Designing a minibinder against glycine cleavage system H protein

The starting design is a 75-residue minibinder that lays two helices against the target, the glycine cleavage system H protein from Desulfuromonadales.

Target sequence: MEIPEELLYTEEHLWLLVEGDTATIGVSEYLQEDLEELTSVELPQTGDLLELGSPMATAESINTLFDFYAPLTGEVLEINDALEDSPEWLHHSPYEDGWLLRMKIEVSAELEDLLESDDYQDFIDGF

Starting binder sequence: QLTEAQEDYIYNKMRIANDLIRKLVKAIEEAEEKGSERGRRRAEKLKSKLAKRLLRARRTLELAERWRAEAAAAQ

A model of the two together, with the target as the first chain:
């Protein structure tokens, strides 16, 4: 399983690419098998204000809904419109084409709970 | 009072933290019981991980208190 070193992670298996005061958010490869056979991905809209822990996105398969919650507080700057027609990129290309959204980082203190790659590896291994 | 989403977020974060903290404490005790130098080194590594988990759990509780204060101020 790939865990890119330049990304930050959550215990809910989101990845974040932090660039200045913005973050790009996606779903890590850890959930790849759980995200097979997706039929749809529901995203927020540009301009929406996300609050830490609030509902952010939903992926749907034939049998299951996968809810994703906001890892940070801030305004949605951009969504990956391609997921509307190509939800399979979420599991085929989790770190490139399968990103969910970009958002502004309005509460920088929230970054303190994000895991660096080594800490995320430890979490996956049970520590 | 917290919203349902806020309660679910805090509950899940604390559930994960408590489970990991219990596992780490047990592993540290087992490593120290051996009395060997290898056991001592293992225990020190695990204590570093435990400290990170305790700090994260503390920040989760502080977040819950902050959310409760915000809800009270909105009354």
């Amino acid at each position: 399983m790939e865990i890119p070193e330049e990304l930050l992670y959550t215990e809910e298996h989101l990845w974040l690419l932090v660039e200045g005061d913005t973050a790009t958010i996606g779903v890590s490869e850890y959930l790849q098998e759980d995200l097979e056979e997706l039929t749809s991905v529901e995203l927020p809209q540009t301009g929406d204000l996300l609050e830490l822990g609030s509902p952010m996105a939903t992926a749907e398969s034939i049998n299951t809904l996968f809810d994703f919650y906001a890892p940070l507080t801030g305004e949605v700057l951009e969504i990956n419109d391609a997921l509307e027609d190509s939800p399979e990129w979420l599991h085929h290309s989790p770190y490139e084409d399968g990103w969910l959204l970009r958002m502004k980082i309005e509460v920088s203190a929230e970054l303190e709970d994000l895991l660096e790659s080594d800490d995320y590896q430890d979490f996956i291994d049970g520590f | 009072q917290l919203t349902e989403a806020q309660e679910d977020y805090i509950y899940n974060k604390m559930r994960i933290a408590n489970d990991l903290i219990r596992k780490l404490v047990k592993a540290i005790e087992e490593a120290e019981e051996k009395g060997s130098e290898r056991g001592r080194r293992r225990a020190e590594k695990l204590k570093s991980k435990l400290a990170k988990r305790l700090l994260r759990a503390r920040r989760t509780l502080e977040l819950a208190e902050r959310w409760r204060a915000e809800a009270a101020a909105a009354q």

On binder helix 1, Y9 rests on the target loop at L52 and G53, K13 pairs with target E11, and I16, L20 and L24 line up along target E11, F123 and F127. Helix 2 presents K49, K52, R53, R56 and R59 to an acidic stretch of the target, while binder L63 and W67 lie against target L52.

All structures and binding outcomes here come from computation, and none is measured. Each round mutates the parent, meaning the best binder so far, and is compared with it.

Round 1. K52R and R53L change two binder residues that form salt bridges, K52 with target D119 and R53 with target E11. R53 also hydrogen-bonds to the backbone of target F127. According to the structural model, the pair decreases binding. The variant has no reliable placement, and the two mutations' effects cannot be separated.

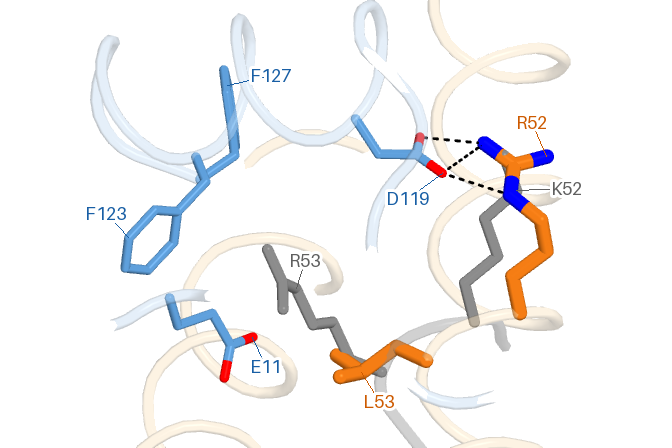
R53L and K52R near target E11, D119, F123 and F127, with old side chains gray, new ones orange and target residues blue. Here and below, any dashes link polar atoms that lie close in one sampled model; the description keeps to bonds found in a majority of the models.

Round 2. K13T replaces a lysine paired with target E11, and L24K replaces a leucine resting on target F127. I'd call this a heavy loser for predicted binding. The model cannot dock it convincingly. Losing a salt bridge or putting a charge beside an aromatic ring could each be responsible.

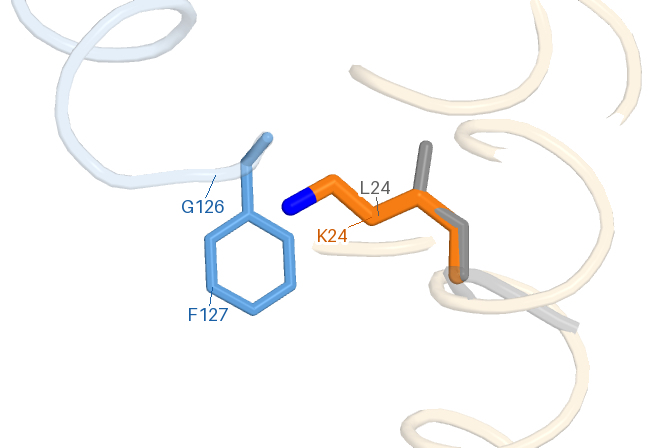
L24K near target G126 and F127, with the variant laid onto the parent's pose.

Round 3. K49F swaps out a lysine that lies against target D122 and forms a salt bridge with it. The variant probably binds less strongly, the model suggests. Its position is uncertain, but phenylalanine plausibly suits this site poorly because it offers the aspartate no countercharge.

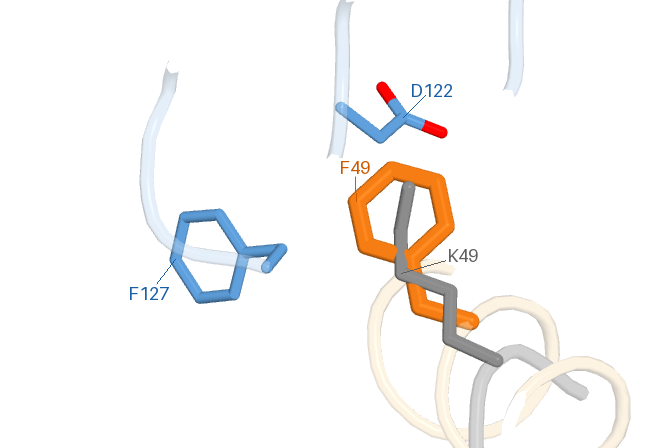
K49F beside target D122 and F127.

Round 4. Y9T shrinks the tyrosine covering target L52 and G53. Predicted engagement of the target wanes sharply, and no dependable pose emerges. Glycine leaves the backbone exposed to a flat ring, and threonine is likely too short to cover that surface.

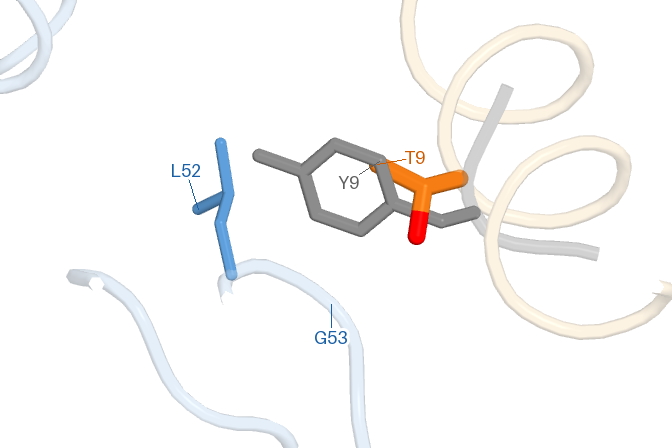
Y9T beside target L52 and G53.

Round 5. R53H alters the arginine linking target E11 and the F127 backbone. The variant is expected to associate about as readily as the parent, which is retained. H53 only grazes target L115, while binder K49 gains a salt bridge to target D119. That new pair may offset the loss, so the arginine's links appear replaceable.

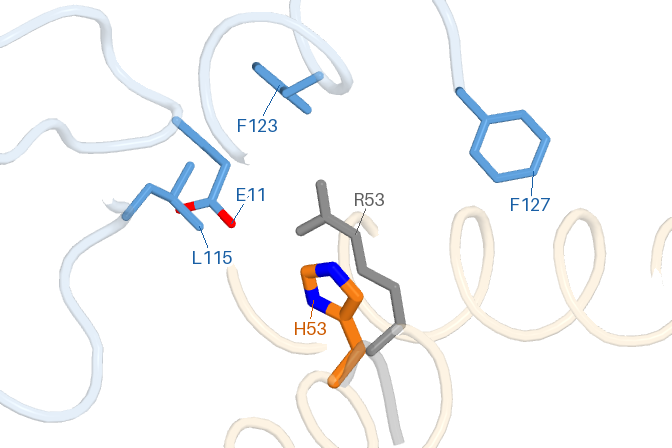
R53H among target E11, L115, F123 and F127.

Round 6. R59S removes an arginine that leans on target E112, hydrogen-bonds to its backbone and pairs with target D113. According to the structural model, binding decreases. There is no trustworthy pose to inspect, but serine presumably lacks the reach and charge for these acidic residues.

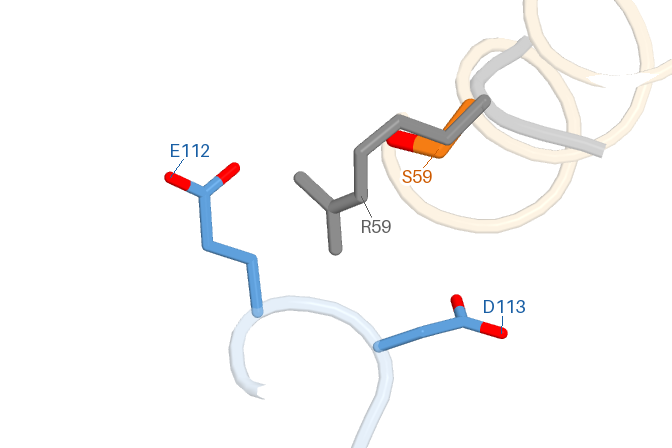
R59S beside target E112 and D113.

Round 7. I16H and L20N put polar groups where I16 contacts target E11 and F123, and L20 contacts target F123 and F127. I'd call the pair a loser for predicted binding. The placement is unresolved. Poorer hydrophobic cover for the phenylalanines is a reasonable guess, though neither mutation can be singled out.

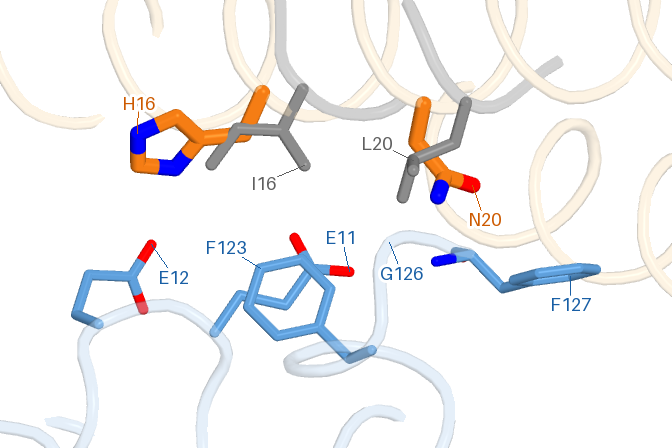
L20N and I16H near target E11, E12, F123, G126 and F127.

Round 8. L24I and L46M change two leucines, the first resting on target F127 and the second only brushing it. In the model, this variant probably binds more strongly, and it becomes the parent. Both I24 and M46 now press against F127. Binder L20 adds contact with target G126, while R59 loses its packing on target E112. Flexible methionine may help enclose the ring, but the credit belongs to the pair.

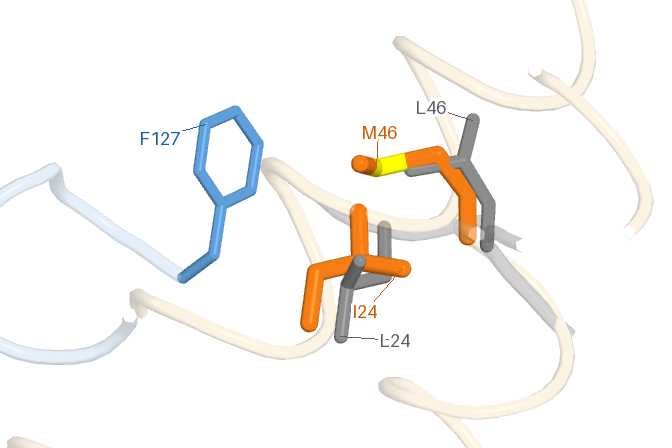
L24I and L46M around target F127.

Round 9. E70R reverses the charge of a helix 2 residue with no lasting target contact. Predicted engagement persists essentially unchanged, and the parent stays. R70 finds no steady partner either, suggesting that extra positive charge does little when it is out of the target's reach.

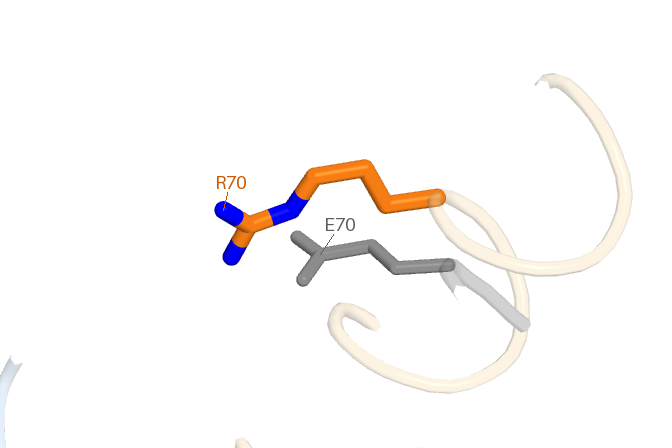
E70R, with no target residue close enough to draw.

Round 10. W67R replaces the tryptophan lying on target L52. The variant is predicted to associate less readily than the parent. R67 still touches L52 and hydrogen-bonds to its backbone, and binder Q6 gains a hydrogen bond to target E51. These polar links apparently do not repay the loss of a broad ring against leucine.

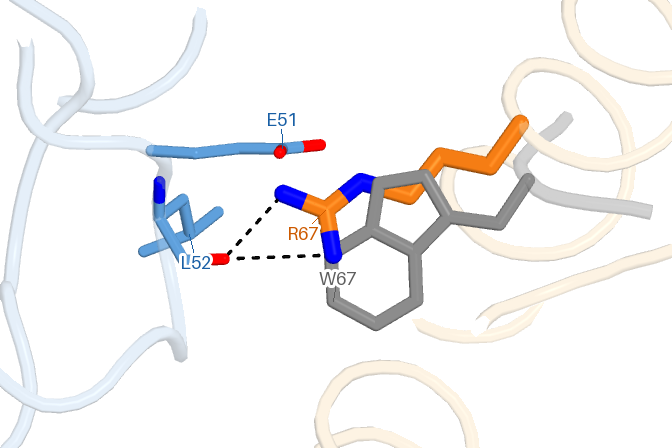
W67R beside target E51 and L52.

Round 11. R56N changes an arginine that bridges target E11 and D113, hydrogen-bonds to the D113 backbone and rests on target L115. According to the structural model, binding decreases greatly. No clear docking remains. Short, neutral asparagine is unlikely to tie these separate parts of the target together.

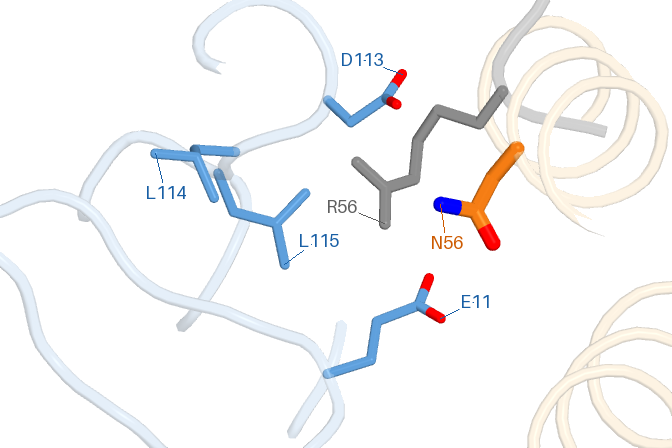
R56N among target E11, D113, L114 and L115.

Round 12. M46I alters the methionine on target F127, and R59Y alters an arginine that, in this parent, pairs with target E112 and hydrogen-bonds to its backbone. I'd call the combination a big loser for predicted binding. I46 keeps contact with F127, and Y59 lies on target D113. Binder R53 gains contact with target F123, but R56 loses its bridge to target E11. Lost charge pairing would fit round 6, although M46I may contribute.

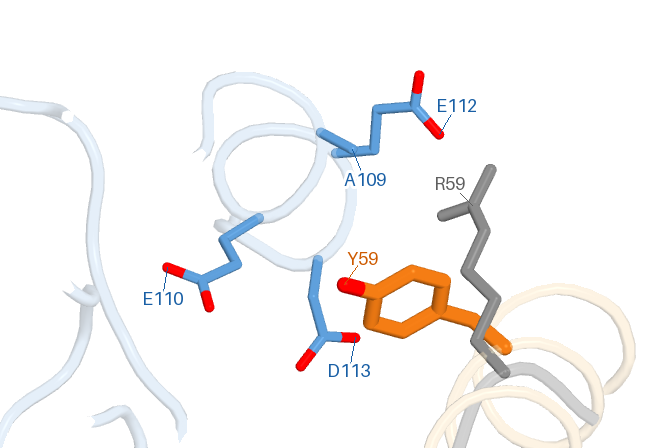
R59Y near target A109, E110, E112 and D113.

Round 13. A5G trims an alanine that skims target G53 and P55, while R53Q replaces the arginine contacting target E11 and the F127 backbone. The modelled variant probably binds far less strongly and has no settled pose. Glycine may loosen helix 1, and glutamine gives up a charge. Since histidine is tolerated at position 53, charge loss alone is an incomplete explanation.

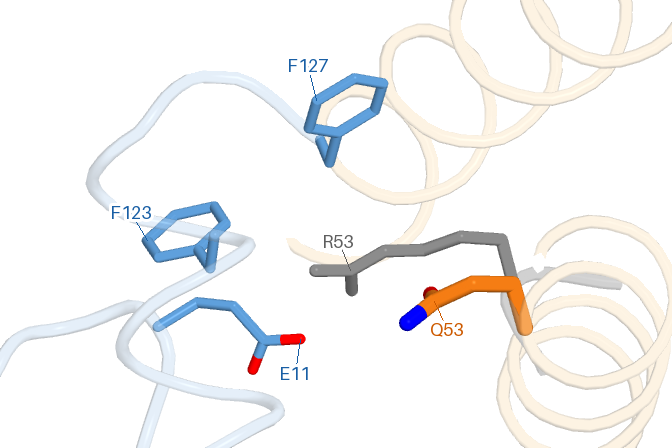
R53Q near target E11, F123 and F127.

Round 14. A5S adds a hydroxyl to that same alanine near target G53 and P55. Predicted engagement intensifies, and this variant becomes the parent. S5 lightly touches both residues and now target S54 too, while binder I16 loses contact with target F123. A small polar group may suit this loop, but such faint contacts do not really explain the gain.

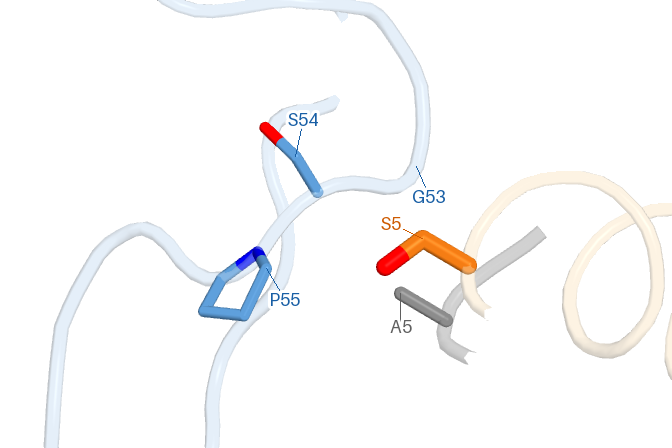
A5S beside target G53, S54 and P55.

Round 15. L20A shortens the leucine touching target F123, G126 and F127, and W67R replaces the tryptophan on target L52. The variant is predicted to associate far less readily than the parent, and its placement is unreliable. Stripping hydrophobic surface from two separate patches may be the cause, though this round cannot divide the cost.

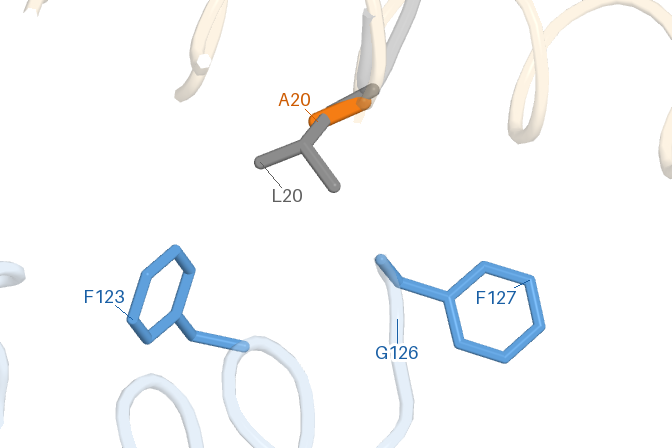
L20A near target F123, G126 and F127.

Round 16. R53W puts a bulky ring in place of the arginine joining target E11 and the F127 backbone. According to the structural model, binding decreases. W53 lies against target E11 and L115. Binder I16 regains target F123, and R59 gains a bridge to target E112. However, K13 loses a bridge to target D113, and L20 and K49 lose packing on target G126 and D122, respectively. Tryptophan may disturb its neighbors in a way the smaller histidine does not.

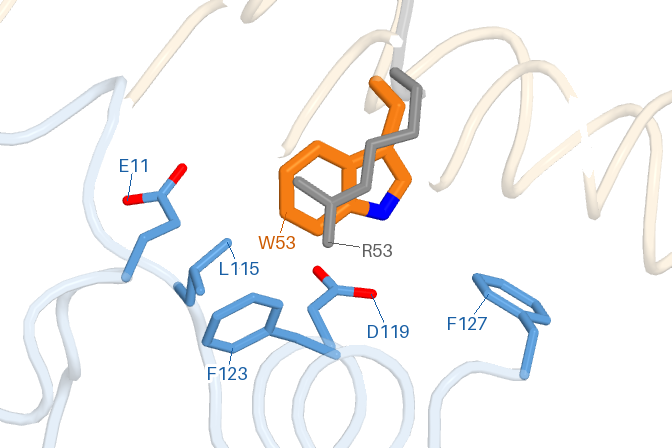
R53W among target E11, L115, D119, F123 and F127.

Round 17. W67R, alone on the current parent, again replaces the ring on target L52. I'd call it a severe loser for predicted binding. R67 rests on target E51 and hydrogen-bonds to the L52 backbone. Binder Y9 leaves L52 for target E12 and Y69, and I16 regains target F123. Meanwhile K13 loses its bridge to target D113, and I24 slips off target F127. These scattered changes suggest that tryptophan helps seat the whole binder.

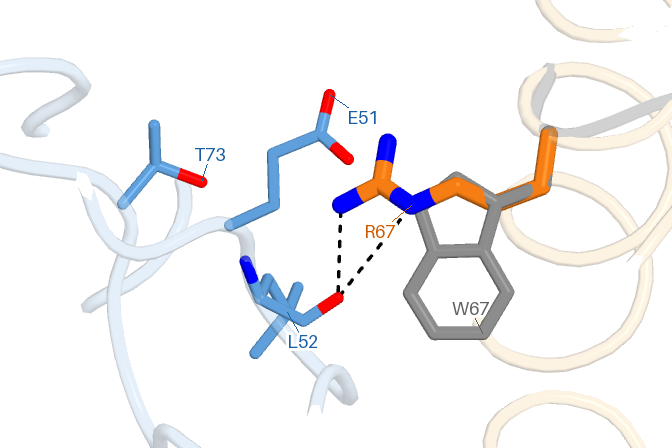
W67R near target E51, L52 and T73, with the parent binder laid onto the new pose.

Round 18. L20A by itself cuts back the leucine spanning target F123, G126 and F127. The model indicates that it probably binds much less strongly. A20 scarcely reaches F127. Binder I16 regains target F123, but K13 loses its bridge to target D113, and R56 loses both its bridge to target E11 and its hydrogen bond to the D113 backbone. Leucine's bulk seems to hold the nearby charged contacts in register.

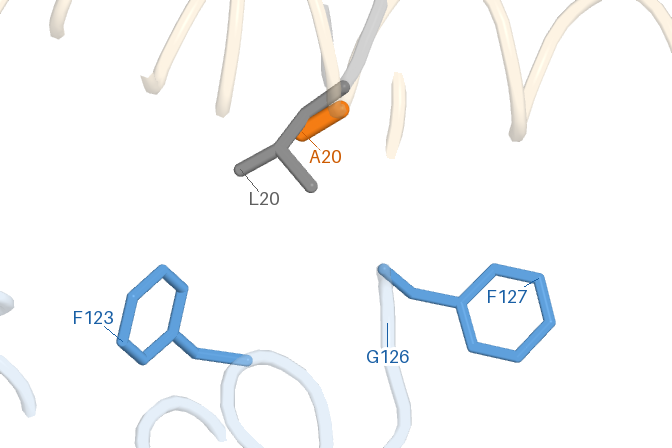
L20A beside target F123, G126 and F127.

Round 19. D8R reverses the charge of a helix 1 aspartate with no lasting target contact. Predicted engagement intensifies, and the mutation is kept. R8 forms a salt bridge with target E12 and lies against target Y69. Unlike R70, this arginine has partners within reach, which likely accounts for the difference.

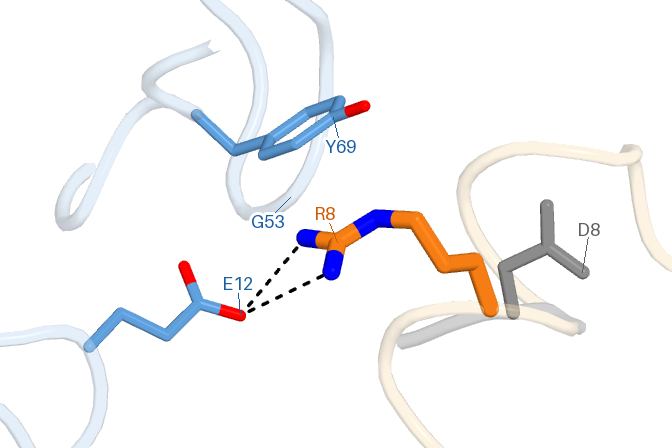
D8R near target E12, G53 and Y69.

The best design overall carries A5S, D8R, L24I and L46M. It is predicted to bind far better than the starting design, and its interface is modelled with confidence.

Final binder sequence: QLTESQERYIYNKMRIANDLIRKIVKAIEEAEEKGSERGRRRAEKMKSKLAKRLLRARRTLELAERWRAEAAAAQ

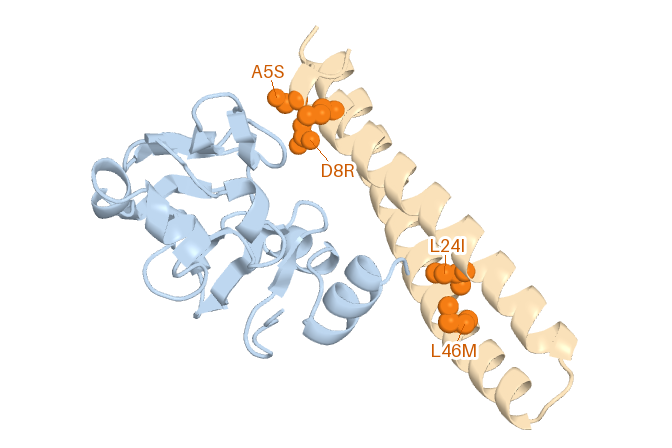
The final complex, with the target pale blue, the binder pale orange and side chains that differ from the start shown as orange spheres.

The predictions favor a binder that covers two hydrophobic patches and supplies well-placed positive charges. Around target F123, G126 and F127, they favor leucine at binder position 20, supported by I24 and M46 together. At target L52 and G53, they favor the broad aromatic rings of binder Y9 and W67, with a small serine at position 5 beside target S54.

The target's acidic residues call for long, basic side chains: binder R56 for target E11 and D113, R59 for E112 and D113, K49 for D122, and R8 for E12. Binder K13 and K52 also form salt bridges, though neither is tested alone. Position 53 accepts arginine or histidine but fares worse with tryptophan. The predictions argue against shrinking Y9 or L20, trading W67 for arginine, or neutralizing K49, R56 or R59, and they show no benefit from adding charge at position 70, where it finds no partner.